# Mutating a minibinder against a bacterial DUF302 domain-containing protein

Target sequence: MTMKKLLPLCAILLSASFSATASDGLIKYQSNYSVKETADRFEEIAKSKGLNLFARIDHQKNASKVDLELRPTEVIIFGNPKVGTPLMQCAQEVAIDLPQKVLVTEDSNKKVWLSYNDPNYLVERHAINGCDKVIQKISGVLSKLSEATVAKAK

Starting binder sequence: QEYETLEDFIKAKLKEQFPKDNDLFFLGFLVDEQADKLKDLSEEEAQKEAEKIIESLKDAKDLDEASDVMIDKYMN

The target site is rich in lysines, including K49, K82, K133, K137 and K144, all on helices. It also offers nonpolar L51, V83, I138 and V141, polar N80 and Q136, and a loop glycine, G50.

All structures and effects here are computed, not measured. Each mutant is compared with the baseline, the best design so far. The first baseline is the starting binder, which has no reliable placement on the target.

## 1. Position 32

What does D to Y at position 32, in binder helix 2, do?

Prediction: It is predicted to impair binding. An aromatic ring replaces a negative charge, but neither version docks reliably, so contacts cannot explain the result.

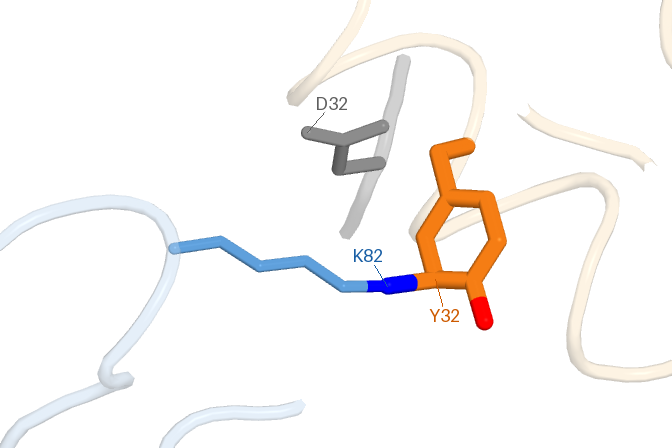
D to Y at position 32 with target K82; old side chains are gray, new ones orange and target residues blue. These views use one predicted model apiece and draw its polar contacts as dashes; the text follows the consensus of the predictions, so the two can differ.

## 2. Position 29

How does F to G at position 29, also in helix 2, fare?

Prediction: Binding is predicted to suffer. Glycine removes a nonpolar ring and tends to loosen helices. Either could matter, though both poses are uncertain.

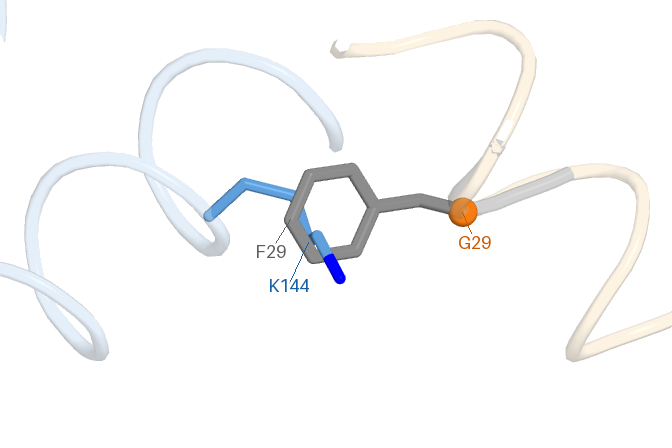
F to G at position 29, with target K144.

## 3. Position 23

What follows from D to E at position 23, in a binder loop?

Prediction: This is predicted to improve binding, and the mutant becomes the baseline. A credible pose emerges, with E23 against target G50. The charge is unchanged, so the extra reach may be what helps.

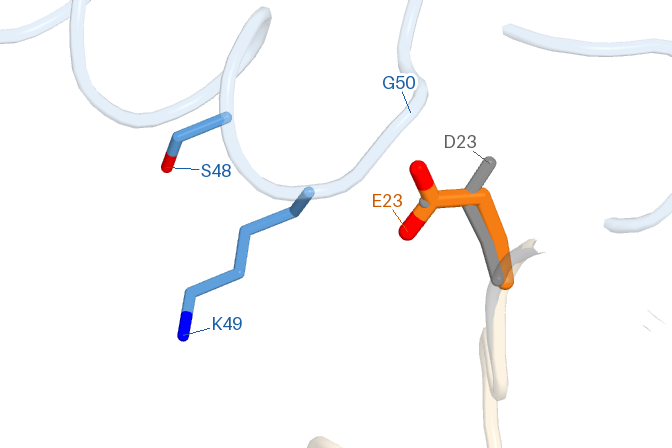
D to E at position 23, with target S48, K49 and G50.

## 4. Position 72

What about D to W at position 72, in binder helix 4?

Prediction: It is predicted to impair binding severely. D72 forms a salt bridge with target K133, which neutral, bulky tryptophan cannot replace. That may be why the pose becomes uncertain.

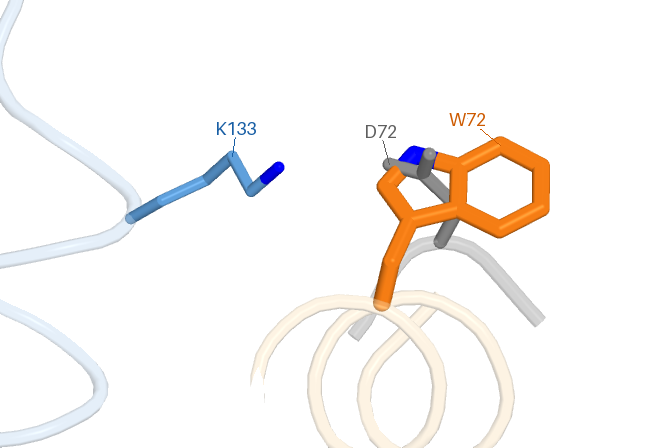
D to W at position 72, with target K133.

## 5. Position 67

What does S to Y at position 67, in helix 4, do?

Prediction: Weaker binding is expected. S67 only grazes target K137, and the mutant has no dependable pose. There may be too little room for a ring.

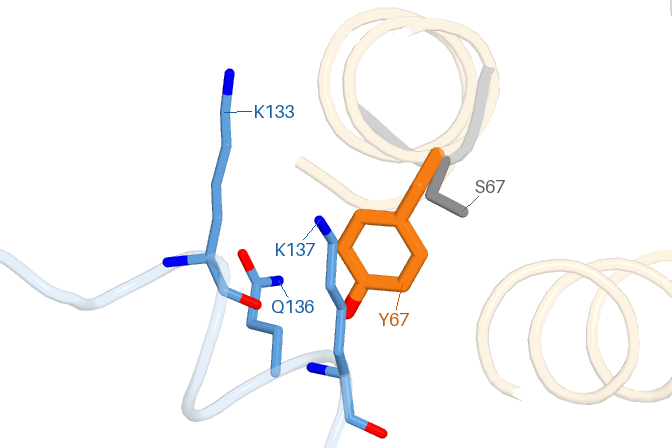
S to Y at position 67, with target K133, Q136 and K137.

## 6. Positions 71 and 75

How do I to F at position 71 and M to Y at position 75 fare?

Prediction: Together they are predicted to impair binding. In helix 4, I71 rests against target K133, Q136 and K137, while M75 brushes Q136. The mutant docks unreliably, perhaps because one or both rings fit poorly.

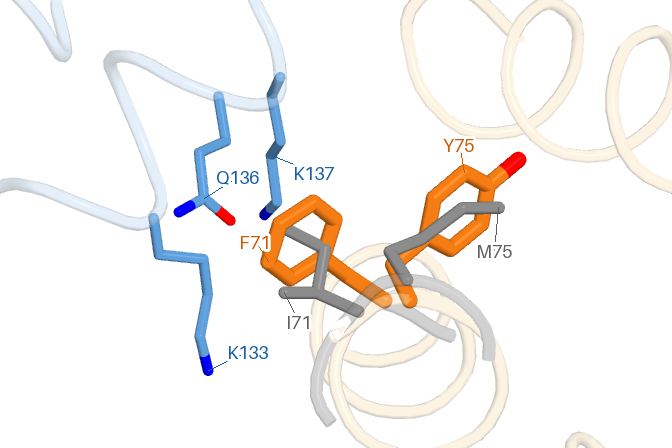
I to F at position 71 and M to Y at position 75, with target K133, Q136 and K137.

## 7. Positions 26 and 29

What follows from F to L at position 26 and F to Y at position 29?

Prediction: A large loss of binding is predicted. Baseline F26 lies against target V83, P86, K137, I138 and V141, and F29 against target K49, V141, K144 and L145. The mutant has no clear pose. A smaller side chain or an added hydroxyl could disturb this largely nonpolar packing.

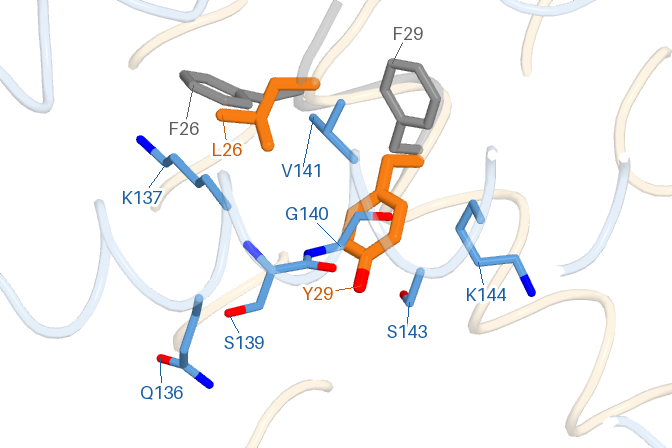
F to L at position 26 and F to Y at position 29, with target residues including K137, V141 and K144.

## 8. Positions 2 and 37

What do E to D at position 2 and K to L at position 37 do?

Prediction: They are predicted to improve binding greatly, and both join the baseline. Neither loop position 2 nor position 37 in helix 2 steadily touches the target, before or after, yet the pose shifts. Binder E23 leaves target G50 to hydrogen-bond with N80 and lie against K82. Binder L24 meets target K49, binder F25 leaves target N80, and binder K11 no longer sits near the like charge of target K49.

Shedding a positive charge may suit this lysine-rich site, but the effect appears indirect and neither mutation can be credited alone.

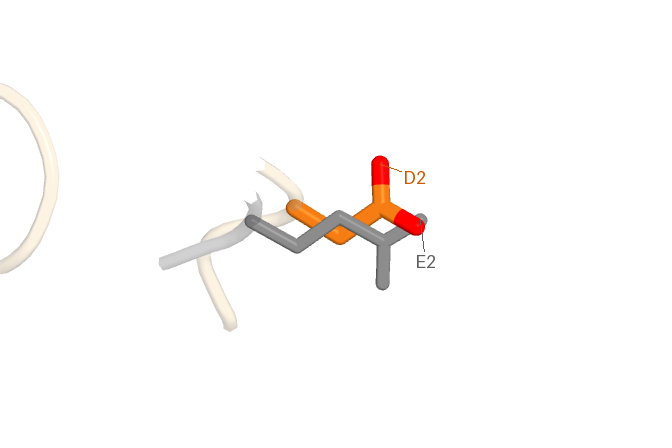
E to D at position 2, with no target residue near enough to draw.

## 9. Positions 29 and 32

What about F to L at position 29 with D to L at position 32?

Prediction: The pair is predicted to impair binding sharply. F29 now contacts target K137 and V141, while D32 forms a salt bridge with target K49 and leans on K144. Leucines supply neither ring nor charge, which may explain the mutant's uncertain placement.

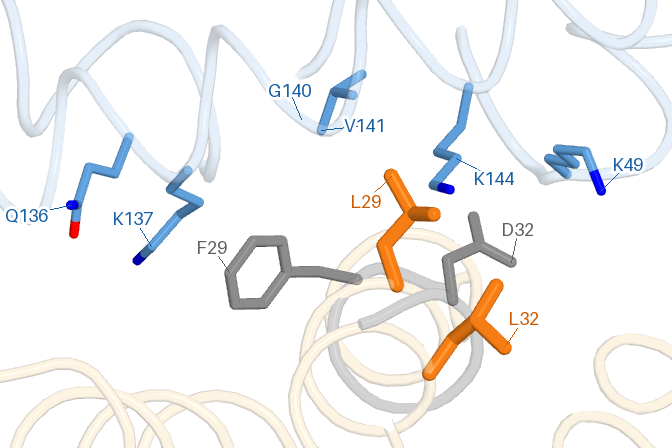
F to L at position 29 and D to L at position 32, with target residues including K49, K137, V141 and K144.

## 10. Positions 25 and 71

How do F to W at position 25 and I to T at position 71 fare?

Prediction: Much weaker binding is expected. F25, in helix 2, makes a backbone-to-backbone hydrogen bond with target K49 and nestles among L51, V83, K137 and V141. Tryptophan may crowd this spot, while threonine offers less nonpolar surface than I71 to target K133, Q136 and K137. No reliable pose remains.

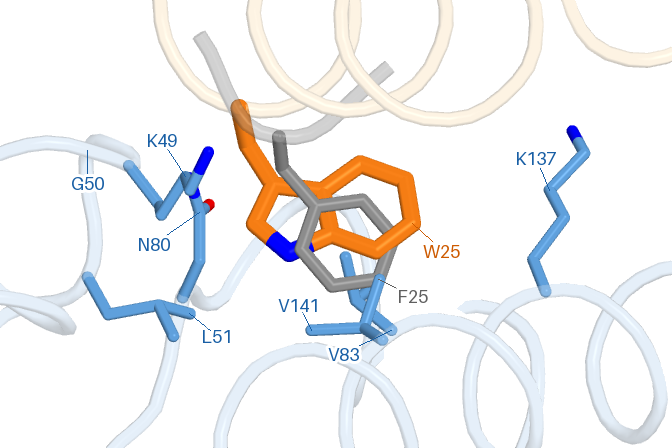
F to W at position 25, with target residues including K49, L51, V83 and V141.

## 11. Positions 24 and 68

What follows from L to K at position 24 and D to T at position 68?

Prediction: This mutant is predicted to impair binding greatly. Position 24 keeps target G50 but loses K49. Position 68 stays against target K133, but its salt bridge with K137 becomes a hydrogen bond. New contacts from binder D36 to target K144 and binder S67 to target K137 do not compensate. Both mutations make the binder more positive, probably a liability among lysines.

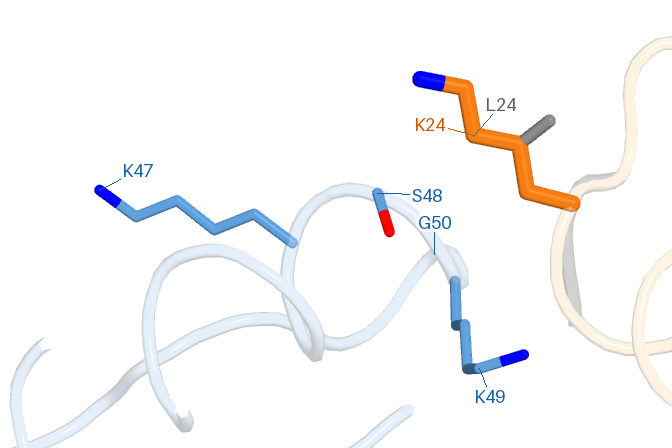
L to K at position 24, with target K47, S48, K49 and G50.

## 12. Positions 29 and 32

What do F to R at position 29 and D to M at position 32 do?

Prediction: Modelled binding falls steeply, and the pose becomes unclear. Methionine cannot keep the salt bridge to target K49, and arginine brings positive charge where F29 meets target K137 and V141. Either could be responsible.

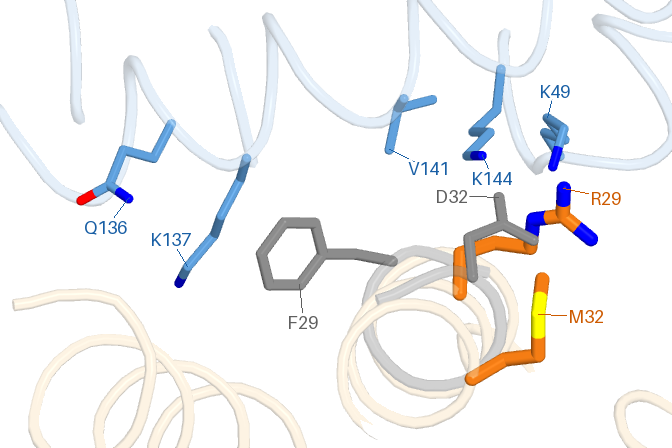
F to R at position 29 and D to M at position 32, with target residues including K49, K137 and V141.

## 13. Positions 23 and 64

What about E to L at position 23 with D to S at position 64?

Prediction: They are predicted to impair binding severely. E23 has a hydrogen bond to target N80 and a salt bridge to K82. D64, in helix 4, holds target K137 through a salt bridge and a backbone hydrogen bond. Removing both acids plausibly explains why the mutant docks unreliably.

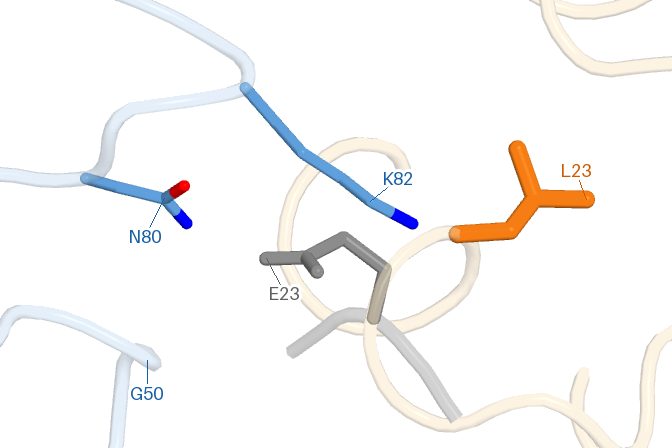
E to L at position 23, with target G50, N80 and K82.

## 14. Positions 34 and 70

How do Q to M at position 34 and M to Y at position 70 fare?

Prediction: The pair is predicted to improve binding, and both are carried forward. Neither position steadily touches the target in either design, so contacts offer no explanation. Helices 2 and 4 might pack better within the binder.

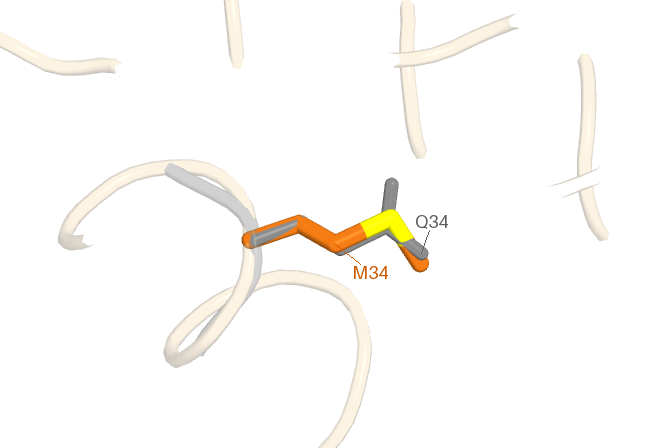
Q to M at position 34, with no target residue near enough to draw.

## 15. Positions 25 and 68

What follows from F to N at position 25 and D to E at position 68?

Prediction: Binding is expected to weaken greatly, and the placement becomes uncertain. Small, polar asparagine probably cannot replace the ring against target L51, V83 and V141. Glutamate keeps the charge of D68, but its length could disturb the salt bridge with target K137.

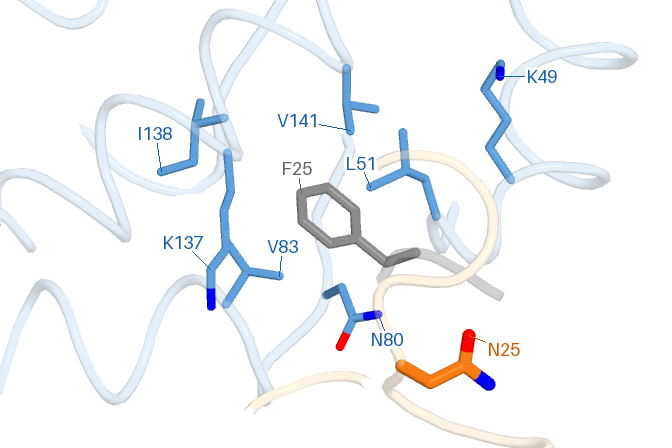
F to N at position 25, with target residues including L51, V83, I138 and V141.

## 16. Positions 61 and 72

What do K to E at position 61 and D to K at position 72 do?

Prediction: They are predicted to impair binding heavily. Loop position 61 has no lasting target contact either way. K72 merely skims target K133, the salt bridge is gone, and binder N76 loses its hydrogen bond to target Q136. Together with mutant 4, this suggests that an acid at position 72 matters.

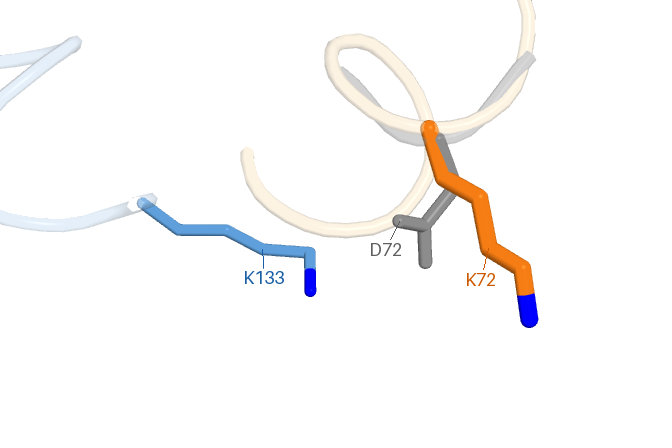
D to K at position 72, with target K133.

## 17. Position 28

What about G to S at position 28, in helix 2?

Prediction: It is predicted to improve binding and is kept. G28 has no steady target contact, whereas S28 rests against target K49, which binder L24 no longer touches. Serine may help through this contact or by steadying the helix.

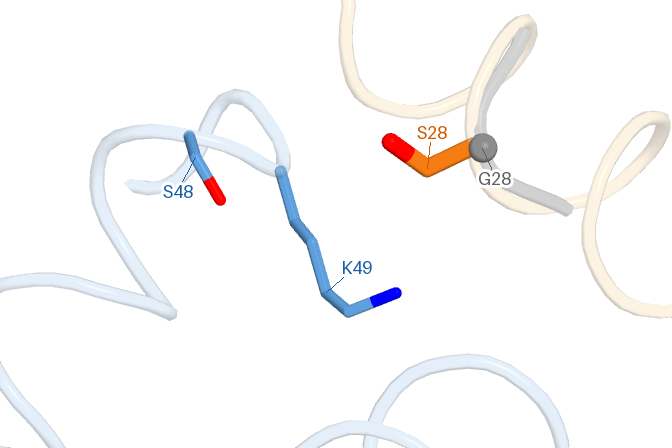
G to S at position 28, with target S48 and K49.

## What the target wants

Mutant 17 is the best design, with a confidently modelled interface and far better predicted binding than the start. Its new residues are D2, E23, S28, M34, L37 and Y70.

Final binder sequence: QDYETLEDFIKAKLKEQFPKDNELFFLSFLVDEMADLLKDLSEEEAQKEAEKIIESLKDAKDLDEASDVYIDKYMN

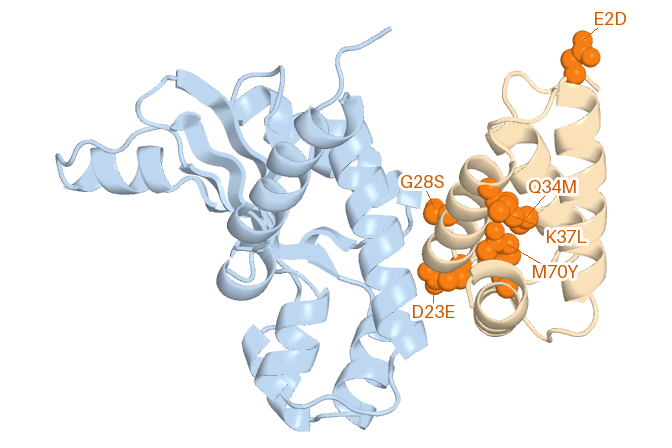
The final complex, with the target pale blue, the binder pale orange and side chains that differ from the start as orange spheres.

The predictions favor a nonpolar center edged with acids. On binder helix 2, F25, F26 and F29 cover the target patch around V83, K137 and V141, while L24 and small S28 meet target G50 and K49. On helix 4, small S67 and aliphatic I71 lie against target K137. Around them, binder acids pair with target lysines: E23 with K82, D32 with K49, D36 with K144, D64 and D68 with K137, and D72 with K133.

The predictions disfavor removing these acids, adding positive charge at the interface, replacing the phenylalanines, or putting large rings on the contact face of helix 4. Much of this evidence comes from paired mutations, so individual contributions remain uncertain.